The target is an ArsR family transcriptional regulator from Rathayibacter.

Target sequence: MSEYVRPANLTEALDRAIDVLGNRVKVAALLALQEGGATGTELAARLGVSQVLVRYHLVALERLGILTVEPPRSEVDVRRRYFHVDRSALACLVDALNVVLSNTSTEMLPIGGASRTSGLGRADRPAR

Starting nanobody, numbered sequentially along the chain: QVQLQESGGGLVQPGGSLRLSCAASGDTSNVFSVGWYRQAPGHQRELVAVKIVGSRPRYTESVKGRFTISRDNARKMVYLQMNSLKPEDTAVYYCNAEGFSDDDDDFEPYSYWGQGTQVTVSS

Backbone model:
């Protein structure tokens, strides 16, 4: 059986924070980017991780608004983009974990079905 | 460029099983995601199952425990095993792949689609 059930007490914000901050490649990329922007090729080399894997995680973080790219996606025919951390977005993500430390708990009501995948998935992006 | 071709659709009774296949050709070295989507008449295309490099497969809630996405690395094939089929699973099923265009650091992902295969579950 797959891991298709998620505990009912996870809010969407908390689940997203766990998805990012509980992933080794995502966290390693964020740590490496604290010194400044980098390309995915530079990050793959620095982290010792395959380029396809790091590229996926960087794009995933960008789609969540945690990273920005330079030049922006609106510029076409770009051969090299640098990823930068949006520090305020990252701070919000980290703050979502504070409920674990809080002496104020979220009310634990059943929400029907323990898993709410972001079943909308990422939007299709047709080939250019 | 990646090209995708689905097969394995058909007519089946409720409770039955089908196995959909998706053959990938072309340069698949930069593909980070493969998956299945479906579209019923009058509805938007929806995700069914997705497999991203380095992660476990994910499924839409209505198919969890009944559908399984898998790969055959030697054949460059992606499969969707569909068990315990229901009339609401009736749809055109599309294979999807996402990948990067080349080795450049532009990181612009592309999405590739097959033509679709009809699955009909009727009593």
């Amino acid at each position: 059986m797959s891991e298709y059930v998620r505990p009912a007490n996870l809010t969407e914000a908390l689940d997203r924070a766990i998805d990012v901050l509980g992933n080794r490649v995502k966290v390693a990329a964020l740590l490496a980017l604290q010194e400044g922007g980098a390309t995915g090729t530079e990050l793959a080399a620095r982290l010792g991780v395959s380029q396809v894997l790091v590229r996926y995680h960087l794009v995933a973080l960008e789609r969540l608004g945690i990273l920005t790219v330079e030049p922006p996606r609106s510029e076409v025919d770009v051969r090299r983009r640098y990823f930068h951390v949006d520090r305020s977005a990252l701070a919000c993500l980290v703050d979502a974990l504070n409920v674990v430390l809080s002496n104020t708990s979220t009310e634990m009501l059943p929400i029907g079905g323990a898993s709410r995948t972001s079943g909308l998935g990422r939007a299709d992006r047709p080939a250019r | 460029q990646v090209q995708l071709q689905e097969s394995g659709g058909g007519l089946v009774q409720p409770g039955g099983s089908l196995r959909l296949s998706c053959a990938a050709s072309g340069d698949t070295s930069n593909v980070f995601s493969v998956g299945w989507y479906r579209q019923a008449p009058g509805h938007q295309r929806e995700l069914v199952a997705v497999k991203i490099v380095g992660s476990r497969p994910r499924y839409t809630e209505s198919v969890k425990g009944r559908f399984t996405i898998s790969r055959d690395n030697a054949r460059k094939m992606v499969y969707l095993q569909m068990n315990s089929l229901k009339p609401e699973d009736t749809a055109v099923y599309y294979c999807n792949a996402e990948g990067f265009s080349d080795d450049d650091d532009d990181f612009e992902p592309y999405s590739y689609w097959g033509q679709g295969t009809q699955v009909t579950v009727s009593s």

All structures and effects on binding here are computed estimates, untested by experiment.

We begin with F100M in the binder's CDR3. The starting design has no reliably modeled placement, so Phe100 has no contacts to assign. The F100M variant shows reduced predicted binding. It cannot be placed reliably either, which leaves the loss unexplained, and the starting design remains the parent sequence.

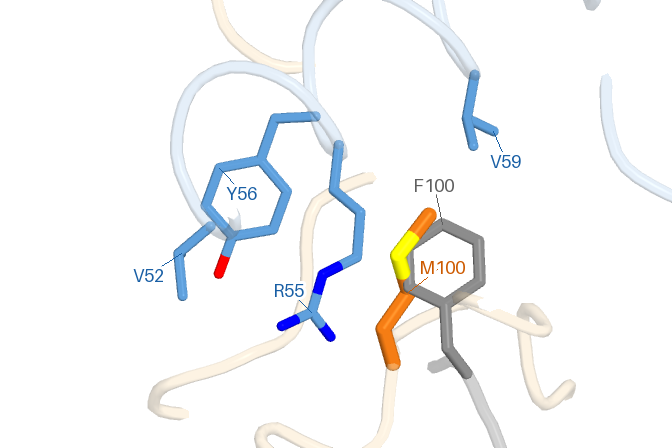
F100M with target Val52, Arg55, Tyr56 and Val59, showing the old side chain in gray, the new in orange and target residues in blue. Here and below, any dashes link polar atoms that lie close in one sampled model; the text follows the consensus of the predictions, so the two can differ.

The next change is F107T, also in CDR3, where Phe107 likewise has no defined partners. Relative to the parent sequence, predicted binding improves greatly. A definite pose emerges, with Thr107 against target Arg55 and Phe83 and its backbone hydrogen-bonded to target Arg73. The smaller side chain probably lets the loop settle where a ring would not fit. F107T is carried forward.

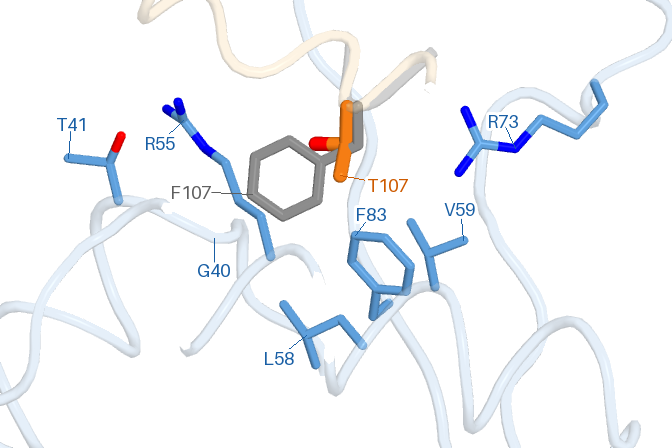
F107T with target Arg55, Val59, Arg73 and Phe83.

D106S alters the neighboring Asp106, whose backbone hydrogen-bonds to target Arg73 and Arg81 and to the main chain of target Arg79. According to the structural model, D106S increases binding. Ser106 keeps these bonds and also rests against Arg79, suggesting that a compact, neutral side chain fits more snugly here. The change joins the parent sequence.

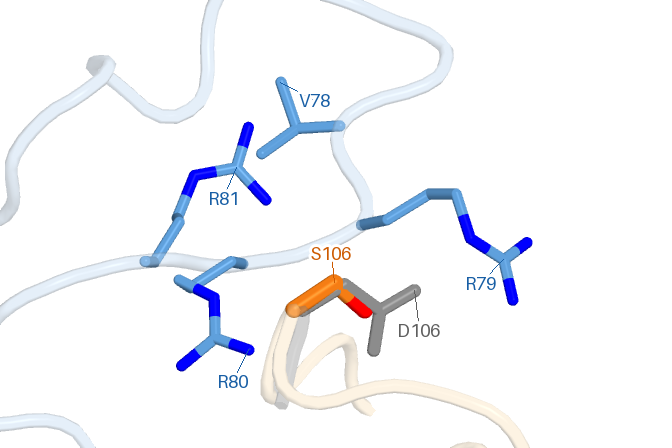
D106S with target Val78, Arg79, Arg80 and Arg81.

S106R replaces that serine, seated against target Arg79, with a long cationic residue. The mutation compromises predicted affinity. Arg106 contacts target Val78 and Arg79, but the pose moves, and both it and binder Asp105 lose their main-chain bonds to Arg79. Bulk and positive charge probably suit this arginine-rich loop poorly. Ser106 stays.

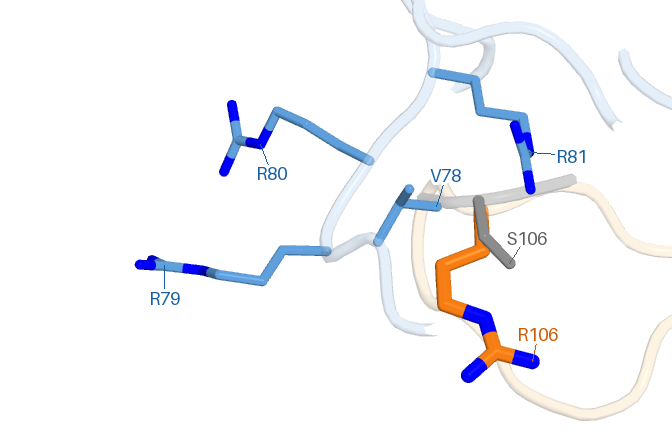
S106R with target residues Val78 through Arg81.

In CDR1, F32Y adds a hydroxyl to Phe32, which lies against target Tyr56. The variant shows essentially unchanged predicted binding. Tyr32 makes the same contact, so the hydroxyl appears to add little, and the parent sequence keeps Phe32.

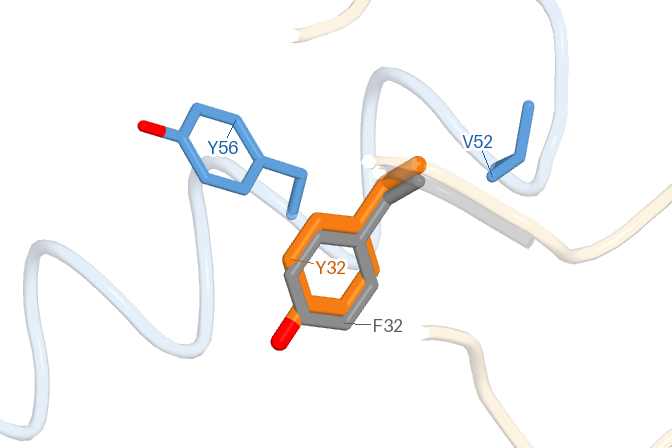
F32Y with target Val52 and Tyr56.

T107P returns to Thr107, which touches target Arg55 and Phe83 and bonds through its backbone to target Arg73. Against the parent sequence, modeled binding deteriorates sharply. Pro107 retains those contacts and reaches target Val59, while binder Ser106 gains bonds to target Val78 and Arg81. However, Arg73 loses its bond to the Ser106 backbone and its salt bridge with binder Glu108. Proline's rigid ring may distort the surrounding loop. The change is dropped.

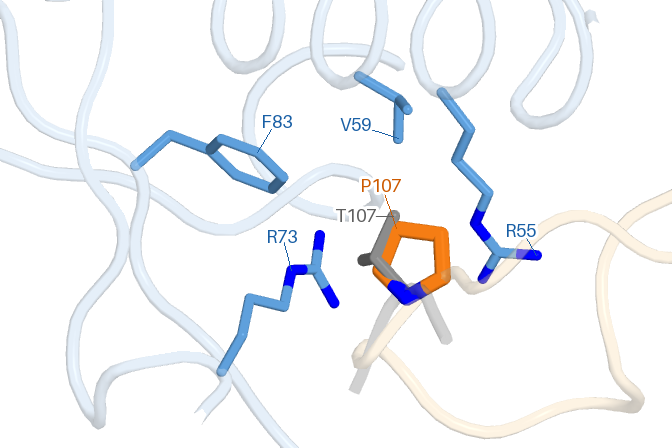
T107P with target Arg55, Val59, Arg73 and Phe83.

In CDR2, R56N replaces Arg56, which forms a salt bridge with target Glu3. In the model, R56N leaves binding about the same. Asn56 finds no lasting partner, suggesting that this bridge near the target's N-terminus is worth little. Arg56 is retained.

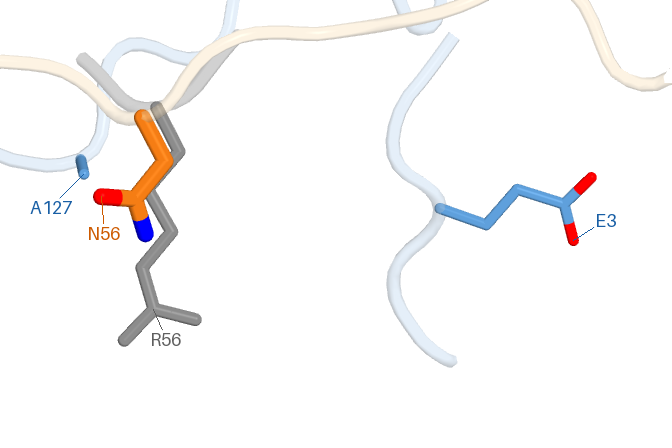
R56N with target Glu3 and Ala127.

The next step is D105W in CDR3. Asp105 hydrogen-bonds to target Thr39 and Thr41, forms a salt bridge with target Arg55, touches target Arg80 and pairs its backbone with that of target Arg79 and Arg81. The mutation severely compromises predicted affinity. The binder moves, and Trp105 merely leans on target Gly40 and Arg55. A large neutral ring apparently cannot replace the carboxylate's polar network, and Asp105 stays.

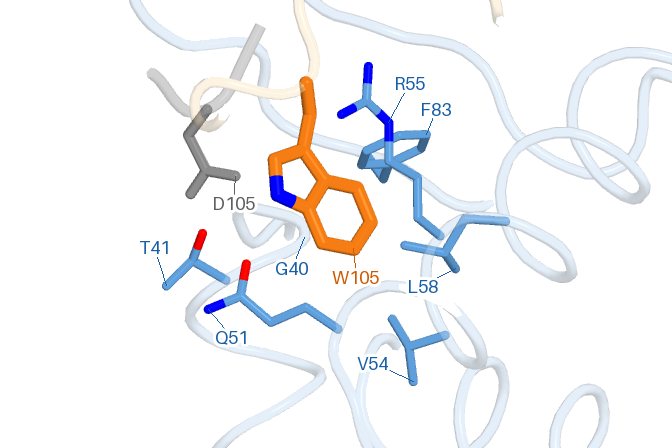
D105W with target Gly40, Thr41, Arg55 and Phe83.

V31E puts a charge in CDR1, where Val31 only grazes target Val52. The variant shows greatly reduced predicted binding and can no longer be placed reliably. The slight original contact does not explain so large a loss, although a carboxylate may be costly beside a nonpolar surface. Val31 is kept.

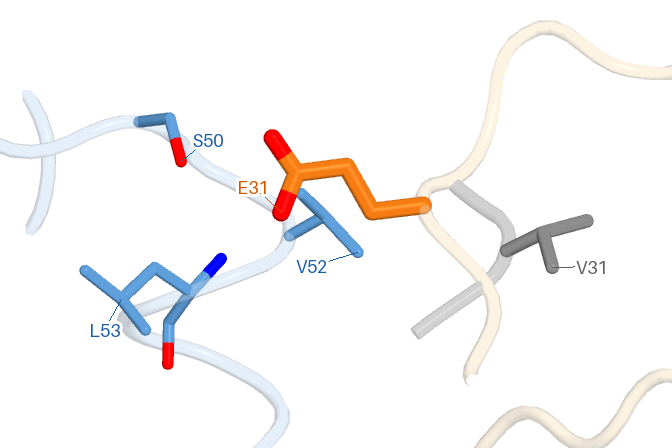
V31E, with the variant laid onto the earlier design's pose beside target Ser50, Val52 and Leu53.

S106G removes the side chain of Ser106, which rests on target Arg79 and bonds through its backbone to target Arg73, Arg79 and Arg81. Relative to the parent sequence, computed binding deteriorates steeply. Gly106 keeps those bonds but loses the packing, and binder Thr107 loses its backbone bond to Arg73. Glycine may leave the loop too flexible, so smallness alone seems insufficient. The serine remains.

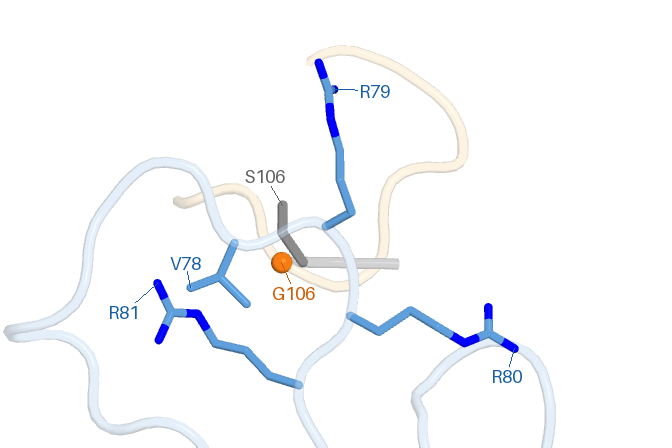
S106G with target residues Val78 through Arg81.

Further along CDR3, P109V replaces Pro109, which just brushes target Arg63. According to the structural model, P109V increases binding. Val109 is no more engaged than the proline, but binder Phe100 now meets target Val52, and binder Thr107 gains a side-chain hydrogen bond to target Arg73. The benefit is probably indirect, with a less constrained backbone letting other residues settle. P109V enters the parent sequence.

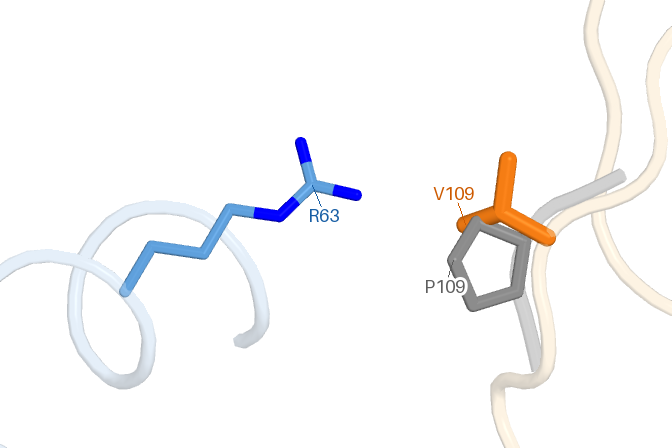
P109V with target Arg63.

V53I enlarges Val53 of CDR2, which sits against target Leu53. The mutation is predicted to leave affinity much as it is. Ile53 also reaches target Val52, but binder Arg58 loses contact with target Met1, and these effects may cancel. The change is not adopted.

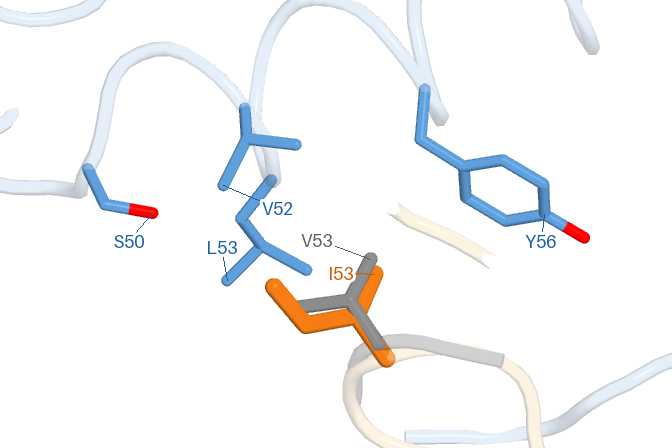
V53I with target Ser50, Val52, Leu53 and Tyr56.

D105Y puts a phenol in place of the carboxylate held by target Thr39, Thr41 and Arg55. The variant shows much weaker predicted binding. In a shifted pose, Tyr105 lies against target Val78 and Arg79 and bonds through its backbone to target Arg73 and Arg81, as binder Ser106 does in the parent sequence. The loop seems to slip by a residue without its aspartate anchor. Asp105 is kept.

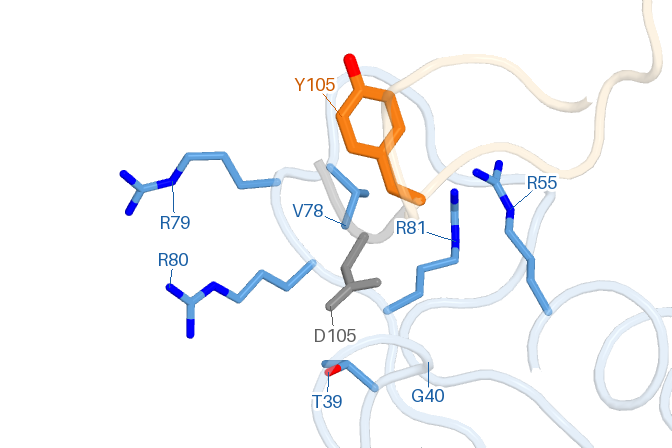
D105Y with target Thr39, Arg55 and Val78 through Arg81.

R56S revisits binder Arg56, which has no persistent target contact in the current parent sequence. Compared with that parent, predicted binding deteriorates. Ser56 hydrogen-bonds to target Asp19 and binder Glu98 pairs with target Arg63, but the pose changes, separating binder Asn30, Val53 and Arg58 from target Arg55, Leu53 and Met1, respectively. The new bonds apparently do not repay those losses, and Arg56 stays.

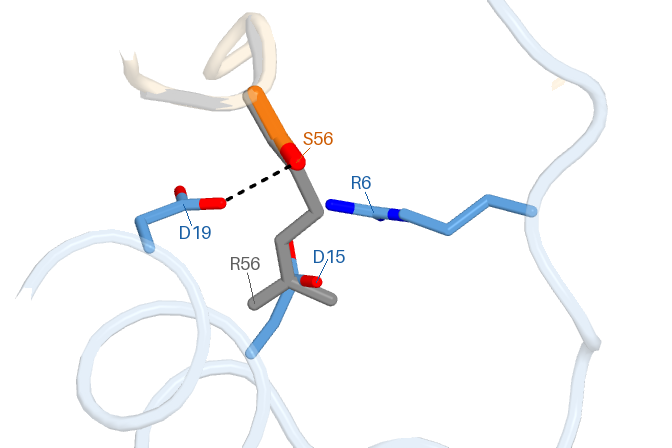
R56S, with the old binder laid onto the new pose beside target Arg6, Asp15 and Asp19.

T107I removes the hydroxyl of Thr107, which now bonds to target Arg73 while the residue nestles against target Arg55 and Phe83. The mutation compromises expected affinity. Ile107 preserves the packing and the backbone bond but cannot make the side-chain hydrogen bond. That loss, perhaps with the extra bulk, is the likely cause. Thr107 is retained.

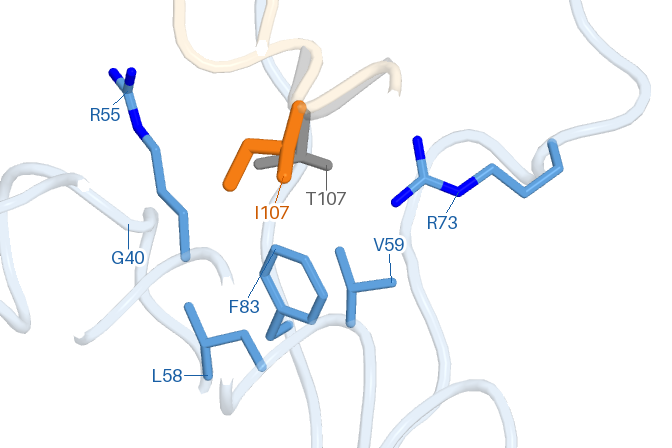
T107I with target Arg55, Val59, Arg73 and Phe83.

D105T substitutes a small, neutral polar residue for Asp105, the partner of target Thr39, Thr41 and Arg55. In the model, D105T greatly decreases binding. Thr105 leaves those partners to lie along target Val78, Arg80 and Arg81, with its backbone bonded to target Arg73 and Arg81. Since threonine fares as the aromatics do, the missing carboxylate is a likelier explanation than size. The change is dropped.

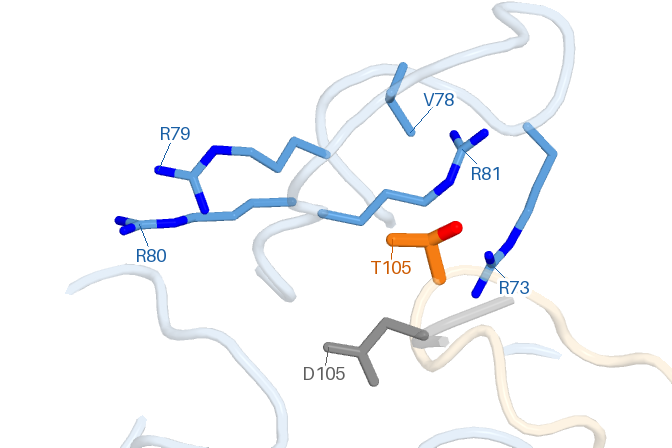
D105T, with the old binder laid onto the new pose beside target Arg73 and Val78 through Arg81.

The best design overall is F107T/D106S/P109V, which has a confidently modeled interface and is predicted to bind far better than the start.

Final sequence: QVQLQESGGGLVQPGGSLRLSCAASGDTSNVFSVGWYRQAPGHQRELVAVKIVGSRPRYTESVKGRFTISRDNARKMVYLQMNSLKPEDTAVYYCNAEGFSDDDDSTEVYSYWGQGTQVTVSS

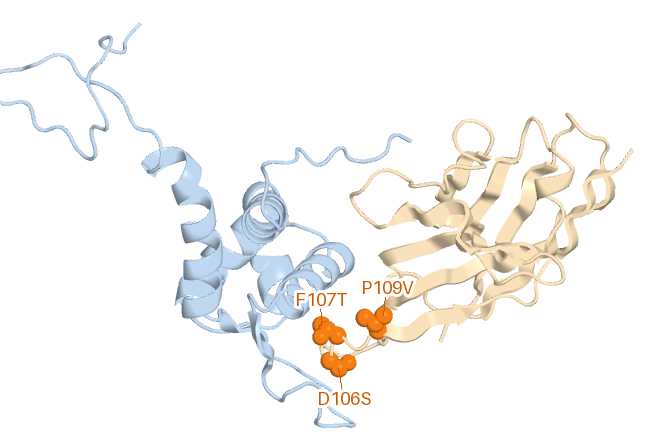
The whole final complex, with the target pale blue, the binder pale orange and side chains that differ from the start as orange spheres.

Against this target, the predictions favor a CDR3 that lays its backbone along target Arg79 to Arg81 and places acidic residues precisely. Binder Asp105 appears to be the anchor, engaging target Thr39, Thr41 and Arg55, while binder Glu108 pairs with target Arg73 and Arg81. Between them, small hydroxyl-bearing residues do best: serine at 106, even over aspartate, and threonine at 107, which combines packing with hydrogen bonding. Valine is preferred to proline at 109, probably for the loop's shape.

A more hydrophobic patch, made of target Val52, Leu53, Tyr56 and Val59, is covered by the binder's aromatic Phe32 and Phe100 and aliphatic Ile52 and Val53. Conservative changes at binder positions 32 and 53 are tolerated without predicted gain. The models argue against replacing Asp105, and against arginine or glycine at 106, proline or larger nonpolar residues at 107, methionine at 100, glutamate at 31 and serine at 56. They also favor judging each new contact by what it costs the rest of the interface.